# Substitutions in a minibinder against a CHAD domain-containing protein

The target was a CHAD domain-containing protein from Planctomycetia.

Target sequence: MRSSPVASTLALNPLKNPSYPARTHFGERPALEARIKACDEKLGAVRRKFALLGNHPRRADYAKLVFQLQGARDQFADAAYRMVREAGGLYHEDHERLEVAERAFSFILRRWDAVAP

Starting binder sequence: MIDSLLERIPEAVSRIQRNSDDDDAFDEVYQDKKEIFNLFFTIFVILSPQGFDEEAEEILNDMDDITEEILDVMERLRRRRRRRRRRRRR

Co-folded model of the target and the binder:
Amino acid sequence: MRSSPVASTLALNPLKNPSYPARTHFGERPALEARIKACDEKLGAVRRKFALLGNHPRRADYAKLVFQLQGARDQFADAAYRMVREAGGLYHEDHERLEVAERAFSFILRRWDAVAP
Amino acid sequence: MIDSLLERIPEAVSRIQRNSDDDDAFDEVYQDKKEIFNLFFTIFVILSPQGFDEEAEEILNDMDDITEEILDVMERLRRRRRRRRRRRRR
Repeated sequence: MRSSPVASTLALNPLKNPSYPARTHFGERPALEARIKACDEKLGAVRRKFALLGNHPRRADYAKLVFQLQGARDQFADAAYRMVREAGGLYHEDHERLEVAERAFSFILRRWDAVAP
Repeated sequence: MIDSLLERIPEAVSRIQRNSDDDDAFDEVYQDKKEIFNLFFTIFVILSPQGFDEEAEEILNDMDDITEEILDVMERLRRRRRRRRRRRRR
């Protein structure tokens, strides 16, 4: 088992490198599941605050952020489960999508924190 | 490339609009929503090392506008599925 993180420099095109080494740097199921749970806890807190807004004048603006945050969480979880599920079918695309979704989730959460009551 | 990613978004939005009244198209709308969000999230990642300046703010406004449209379509389709299930029970 490789002990250091695989450099993501090979994430450009998995079809150009069909003999990929196993993608195991995020293959630890408990670590990925813990990260999904952390996203779910933060999303849950946001959704609970949103539910308390009632007929707030800016409710529609907040609903868009909640929907986007849910979208980022769903993309993160989809990528994580694909990385765990398939030993022979995992590509750099799943890792890239995981990283994109996590950064997007953090960004959208910061937008929420800046504007939510 | 951000321009090529941005060009793909109107196509997916158009598919959502065409399917907005099709009770059987919820899964297609959901897949188009996932594509649109993946495209926007990728653009955010490209832009975030440079900070969120005026160009990024315009893209955020576009995402927020499109998010509102997607929400409206998906909520409408979900309500129609609920009404169909209730009528089938009777």

All structures and binding outcomes described here were computed, and none was measured experimentally.

## Design 1: Ser48→Glu

Ser48, in the binder's second helix, had no consistent contact with the target. Following Ser48→Glu, the target was predicted to be bound far worse than by the parent, here the starting design. The glutamate only grazed target Phe107, while binder Phe41 lost contact with target Gly71 and binder Phe52 with Phe107. A charge was probably unwelcome beside that aromatic ring.

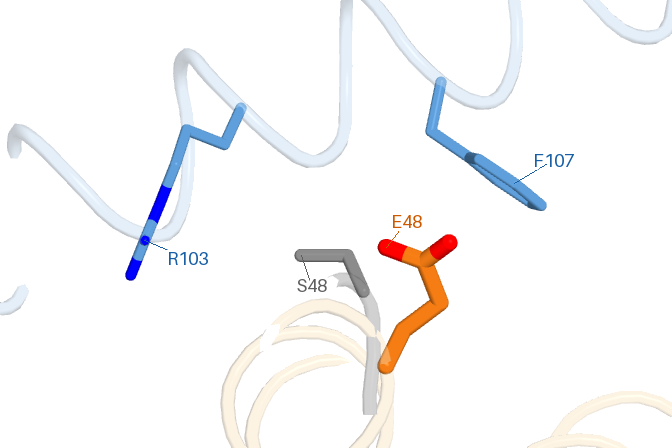
Ser48→Glu near target Arg103 and Phe107, with the old side chain in gray, the new one in orange and target residues in blue. Here and below, any dashes link polar atoms that lie close in one sampled model; the description keeps to bonds found in a majority of the models.

## Design 2: Phe41→Trp/Phe52→Trp

Binder Phe41, in helix 2, lay against target Gly71, Ala72, Gln75, Ala104 and Ile108, and binder Phe52, in a loop, against target Phe107. For the double tryptophan variant, predicted affinity fell far below the parent's. No reliable binding arrangement emerged. The larger rings may not have fitted, although their effects could not be separated.

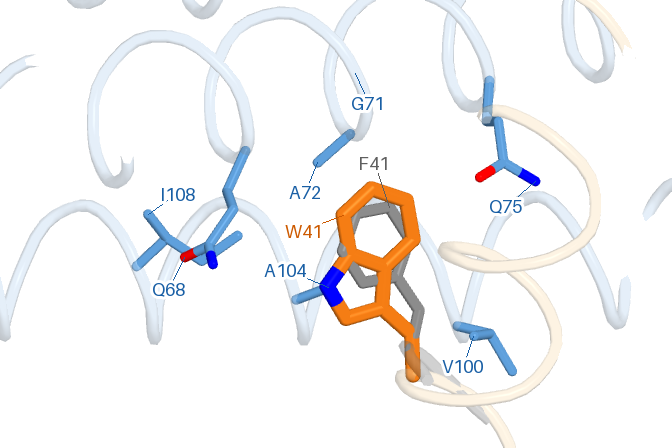
Phe41→Trp among target Gly71, Ala72, Gln75, Ala104 and Ile108.

## Design 3: Glu68→Asn/Ile70→Thr

In binder helix 3, Glu68 formed a salt bridge with target Lys64, and Ile70 rested on target Phe67. With asparagine and threonine in their places, modelled binding worsened greatly. The binder could not be placed with confidence. Loss of the charge pair, reduced hydrophobic cover for Phe67, or both could have been responsible.

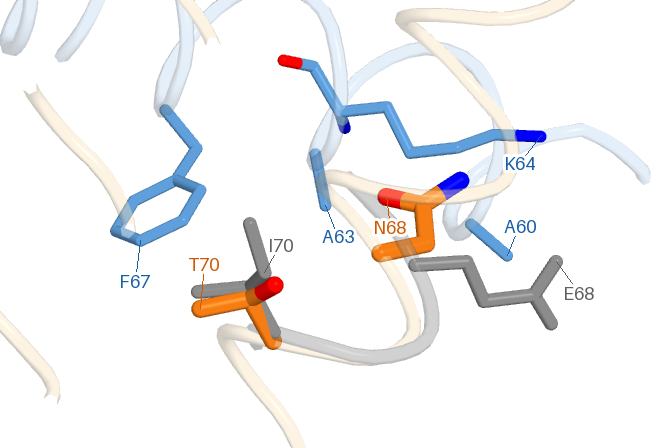
Glu68→Asn/Ile70→Thr laid onto the parent's pose, near target Lys64 and Phe67.

## Design 4: Phe41→Arg

Arginine replaced the binder ring that covered target Gly71, Ala72 and Ala104. Following this substitution, the target was predicted to be bound much more weakly than by the parent. The complex was too uncertain for contacts to be assigned. Burying a charge against these small, nonpolar residues would probably have been costly.

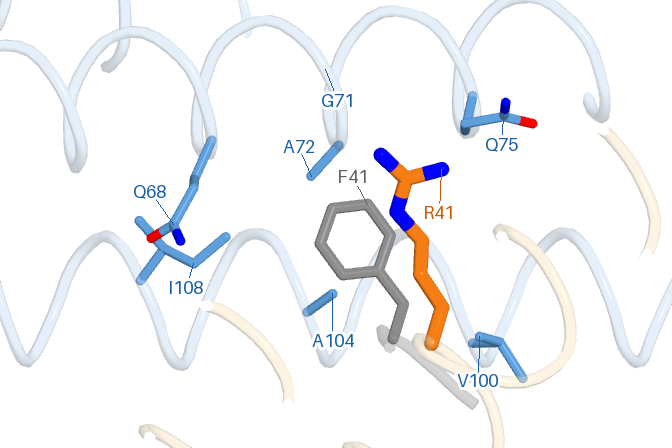
Phe41→Arg with target Gly71, Ala72, Gln75 and Ala104.

## Design 5: Phe41→Met

Methionine kept binder position 41 hydrophobic, opposite the same target patch around Gly71 and Ala104. For this variant, computed affinity dropped sharply relative to the parent. No dependable pose was found, suggesting that a flexible nonpolar chain could not stand in for a flat, rigid ring.

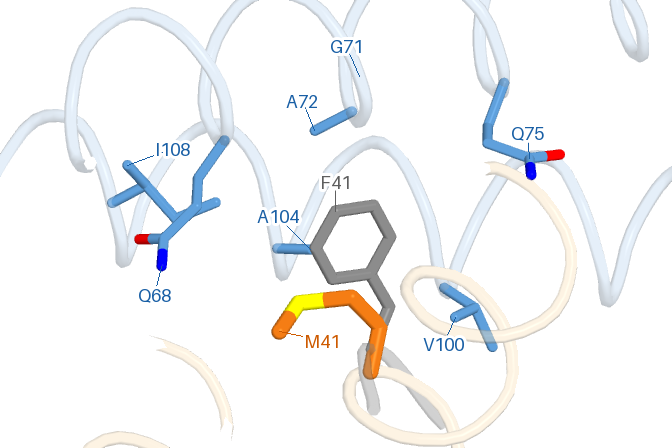
Phe41→Met with target Gly71, Ala72, Ala104 and Ile108.

## Design 6: Lys33→Val/Phe52→Val

Binder Lys33, in helix 2, touched target Phe67, and binder Phe52 touched target Phe107. With valine at both positions, predicted binding held about steady, and the parent was retained. Each valine kept its predecessor's partner, so a modest aliphatic side chain apparently sufficed. Binder Tyr30 also gained a hydrogen bond to target Asp74, perhaps offsetting the loss of the salt bridge from binder Glu68 to target Lys64.

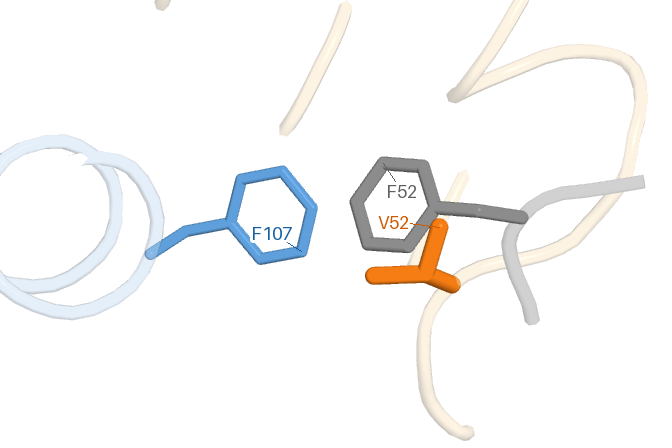
Phe52→Val beside target Phe107.

## Design 7: Ser20→Ala/Leu77→Met

Neither Ser20, in binder helix 1, nor Leu77, in helix 3, made lasting contact with the target. Following their replacement by alanine and methionine, the target was predicted to be bound better than by the parent, and this design became the new parent.

Neither new residue engaged the target, but the binder shifted. Its Lys34 came to rest on target Asp78, close to the like charge of target Arg82. Binder Phe37 gave up target Phe67 and Gly71 for Gln75, and binder Phe41 left target Ile108. Alanine favors helices more than serine does, so an effect on the binder's fold was possible, but the contacts did not explain the gain or assign it to either substitution.

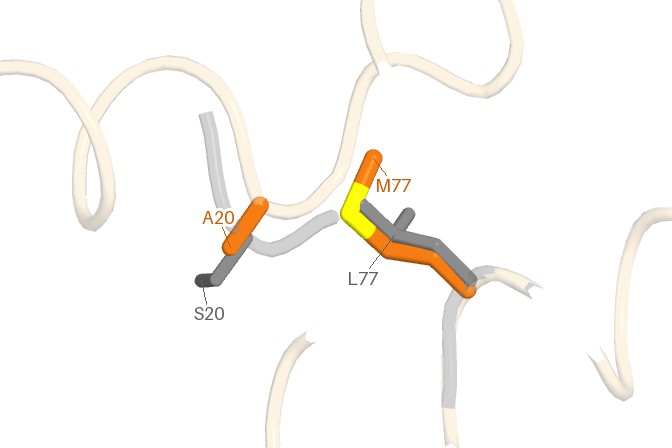
Ser20→Ala/Leu77→Met, with the old binder laid onto the new pose and no target residue near enough to be drawn.

## Design 8: Lys34→Gln/Met63→Tyr

Binder Lys34, in helix 2, formed a salt bridge with target Asp78 and a backbone hydrogen bond with Gln75. Binder Met63, in helix 3, only brushed target Gln68. With glutamine and tyrosine in their places, predicted binding worsened severely. The model gave no trustworthy pose, possibly because the salt bridge was removed or the bulky tyrosine crowded the interface.

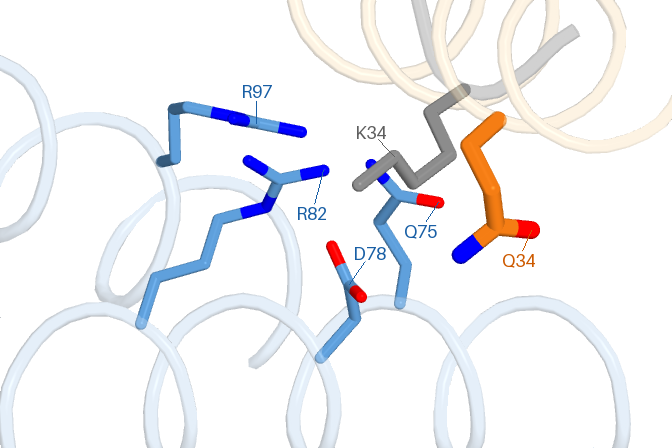
Lys34→Gln near target Gln75, Asp78, Arg82 and Arg97.

## Design 9: Leu71→Ile

Leu71, in binder helix 3, had no stable target contact in this parent. Following Leu71→Ile, the target was expected to be bound far worse. The binder's placement became uncertain, which the contacts did not explain. The β-branched isoleucine may have disturbed the helix or its packing within the binder.

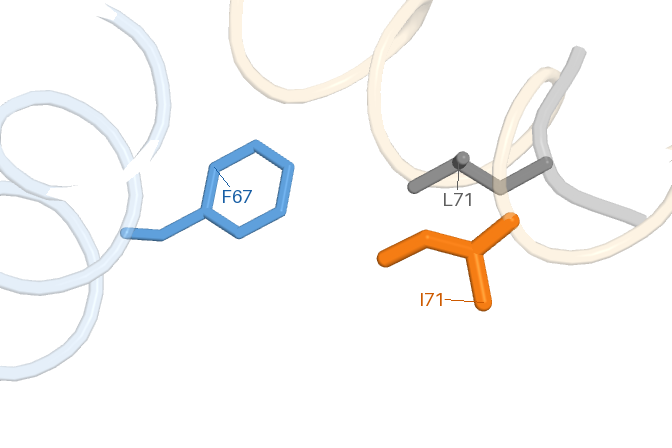
Leu71→Ile laid onto the parent's pose, near target Phe67.

## Design 10: Asn38→Tyr/Phe41→Ser

In binder helix 2, Asn38 lay against target Arg97, and Phe41 against target Gly71, Ala72, Gln75 and Ala104. For the Asn38→Tyr/Phe41→Ser variant, predicted affinity fell steeply. Tyr38 still met Arg97, but Ser41 only skimmed target Gln75, Val100 and Ala104. The binder shifted, its Lys33 and Phe37 returning to target Phe67 and its Lys34 losing its packing against target Asp78. Loss of the ring was a plausible cause, though the tyrosine may have contributed.

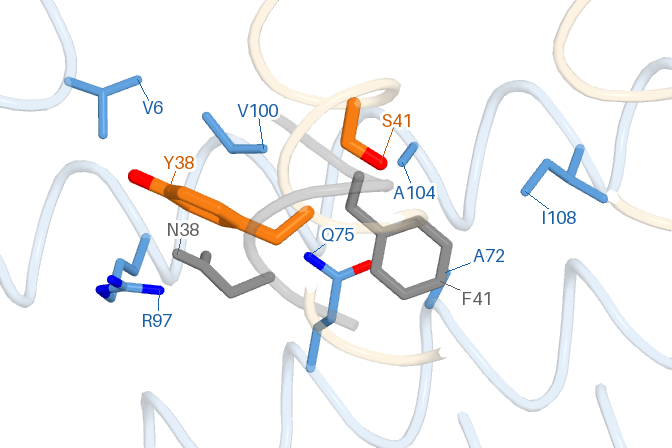
Asn38→Tyr/Phe41→Ser with target Gln75, Arg97, Val100 and Ala104.

## Design 11: Phe41→Ile

Isoleucine replaced binder Phe41 over target Gly71, Ala72, Gln75 and Ala104. Modelled binding worsened greatly, and no convincing complex formed. Like methionine, this aliphatic residue probably lacked the broad face needed to lie against the small residues of the target helices.

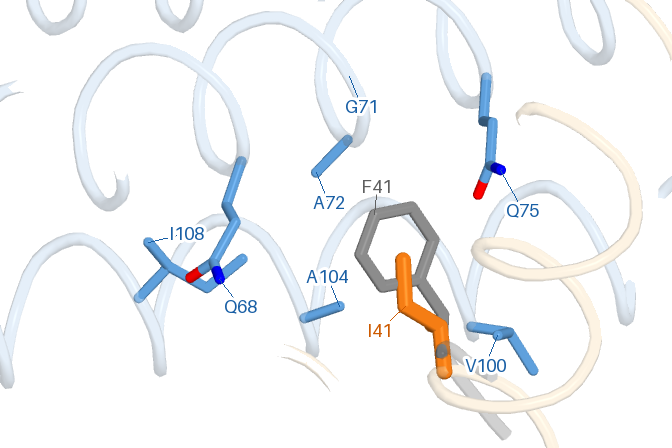
Phe41→Ile among target Gly71, Ala72, Gln75 and Ala104.

## Design 12: Asn38→Thr/Asp64→Glu

Binder Asn38 touched target Arg97, while Asp64, in binder helix 3, lay against target Phe67 and Gln68 and hydrogen-bonded to the latter. Following the changes to threonine and glutamate, the target was predicted to be bound far worse than by the parent.

In the shifted pose, Thr38 scarcely reached target Gln75, Arg97 and Val100, and Glu64 lay on target Lys64 and Phe67 without the bond to Gln68. Binder Asp53 also lost its backbone hydrogen bond to target Arg111. Both substitutions conserved polarity and charge, so side-chain length or shape probably mattered at one or both sites.

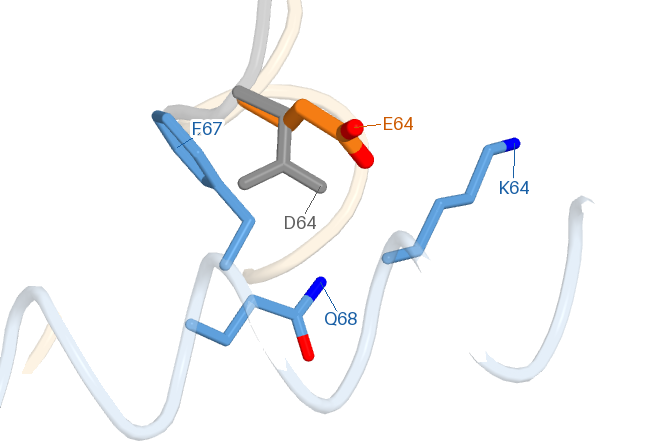
Asp64→Glu beside target Lys64, Phe67 and Gln68.

## Design 13: Gln31→Glu

Gln31, in binder helix 2, had no regular partner on the target. For the Gln31→Glu variant, predicted affinity rose, and it became the parent, carrying Ala20 and Met77 with it. Glu31 formed a salt bridge with target Arg82, although binder Leu60 lost contact with target Ile108. The new charge pair probably accounted for the gain, and may also have eased repulsion between Arg82 and binder Lys34.

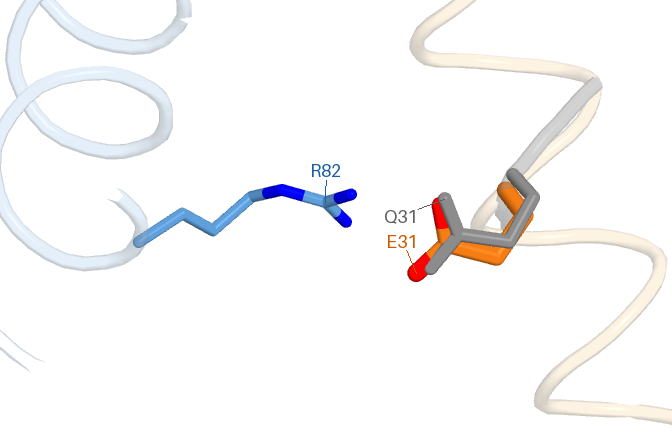
Gln31→Glu beside target Arg82.

## Design 14: Phe44→Tyr

Phe44, in binder helix 2, sat among target Ala104, Phe107, Ile108 and Arg111. With tyrosine there, computed binding worsened drastically. No well-defined pose remained. The added hydroxyl may have found neither room nor a hydrogen-bonding partner in this largely nonpolar site.

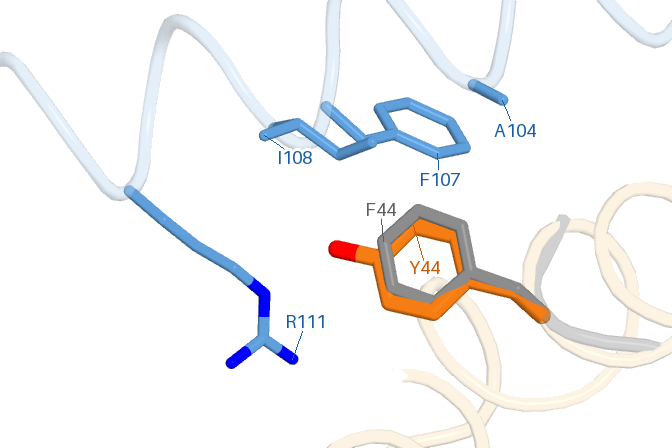
Phe44→Tyr laid onto the parent's pose, with target Ala104, Phe107, Ile108 and Arg111.

## Design 15: Glu57→Asp

Glu57, in binder helix 3, formed a salt bridge with target Arg111. Following Glu57→Asp, the target was predicted to be bound much less well than by the parent. The binder could not be positioned reliably. Aspartate kept the charge but, being one methylene shorter, may have failed to reach the arginine.

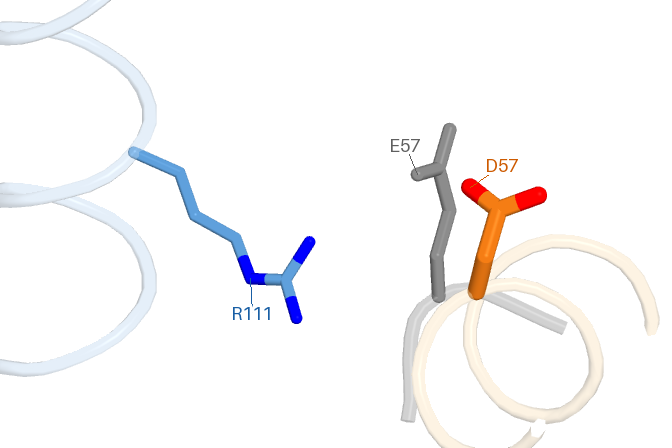
Glu57→Asp laid onto the parent's pose, near target Arg111.

## Design 16: Glu31→Arg

Arginine reversed the charge of binder Glu31, which had paired with target Arg82. For this variant, predicted affinity fell relative to the parent. Arg31 found no persistent target contact. Since neither glutamine nor arginine matched glutamate here, the negative charge appeared to be the useful feature.

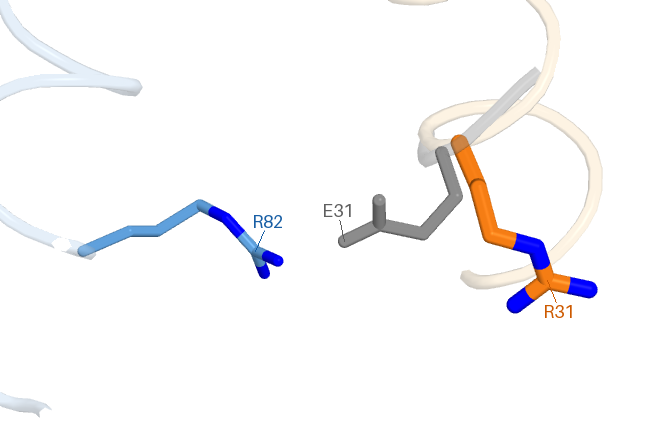
Glu31→Arg near target Arg82.

## Design 17: Phe44→Leu/Asp53→Glu

Binder Phe44 contacted target Ala104, Phe107, Ile108 and Arg111, and Asp53, in binder helix 3, made a backbone hydrogen bond with Arg111. With leucine and glutamate in their places, predicted binding stayed roughly level, and the parent was kept.

Leu44 touched only Phe107, and Glu53 had no settled contact. As the binder shifted, its Glu31 lost the salt bridge to target Arg82, while its Lys33 and Phe37 gained target Phe67, and Phe37 also reached target Gln68. This alternative packing may have compensated for the losses.

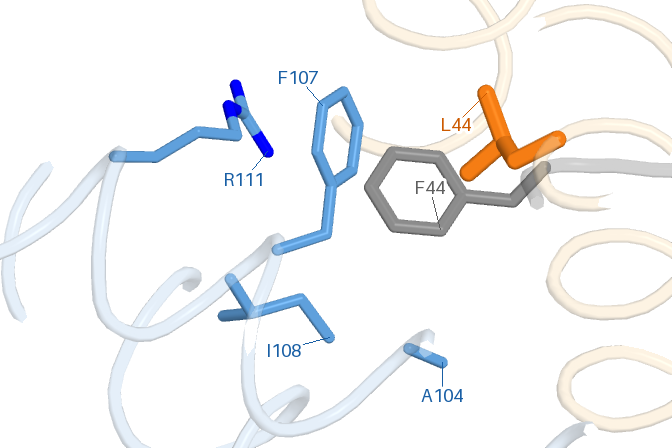
Phe44→Leu with target Ala104, Phe107, Ile108 and Arg111.

## Design 18: Phe41→Ala

Alanine removed the ring with which binder Phe41 covered target Gly71, Ala72, Gln75 and Ala104. Binding was predicted to worsen greatly relative to the parent. No credible pose was obtained, probably because a methyl group left the space over those residues unfilled.

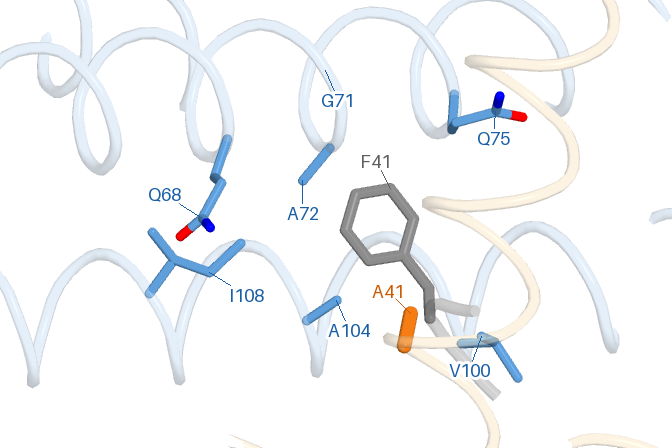
Phe41→Ala among target Gly71, Ala72, Gln75 and Ala104.

## Ser20→Ala/Gln31→Glu/Leu77→Met and the target's preferences

Design 13 was the best overall. It had a confidently modelled interface and was predicted to bind far better than the starting design.

Final binder sequence: MIDSLLERIPEAVSRIQRNADDDDAFDEVYEDKKEIFNLFFTIFVILSPQGFDEEAEEILNDMDDITEEILDVMERMRRRRRRRRRRRRR

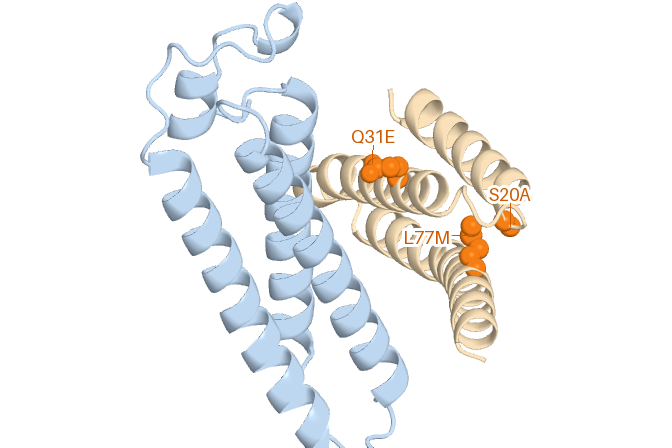
The whole final complex, with the target in pale blue, the binder in pale orange and the side chains from Ser20→Ala/Gln31→Glu/Leu77→Met as orange spheres.

The predictions favored a hydrophobic center on binder helix 2. Position 41 called for phenylalanine over target Gly71, Ala72, Gln75 and Ala104: arginine, methionine, isoleucine and alanine each fared far worse, as did tryptophan and serine in paired substitutions. Position 44 suited a nonpolar side chain against target Phe107, which binder Val45, Ser48 and Pro49 also touched. Leucine at 44 was tolerated alongside Asp53→Glu, whereas tyrosine at 44 and glutamate at 48 were strongly disfavored.

Around this center, the predictions favored complementary charges of suitable reach. Binder Glu31, Lys34, Glu35 and Glu57 paired with target Arg82, Asp78, Arg97 and Arg111, respectively, and binder Asp64 hydrogen-bonded to target Gln68. Of these binder positions, only 31 and 57 were tested alone, and the results argued against removing or reversing the charge at 31 and against shortening the side chain at 57. Binder positions 33 and 52 accepted valine together in the starting design. Positions without stable target contacts also mattered, as the predictions favored keeping Ala20 with Met77 and avoiding isoleucine in place of Leu71.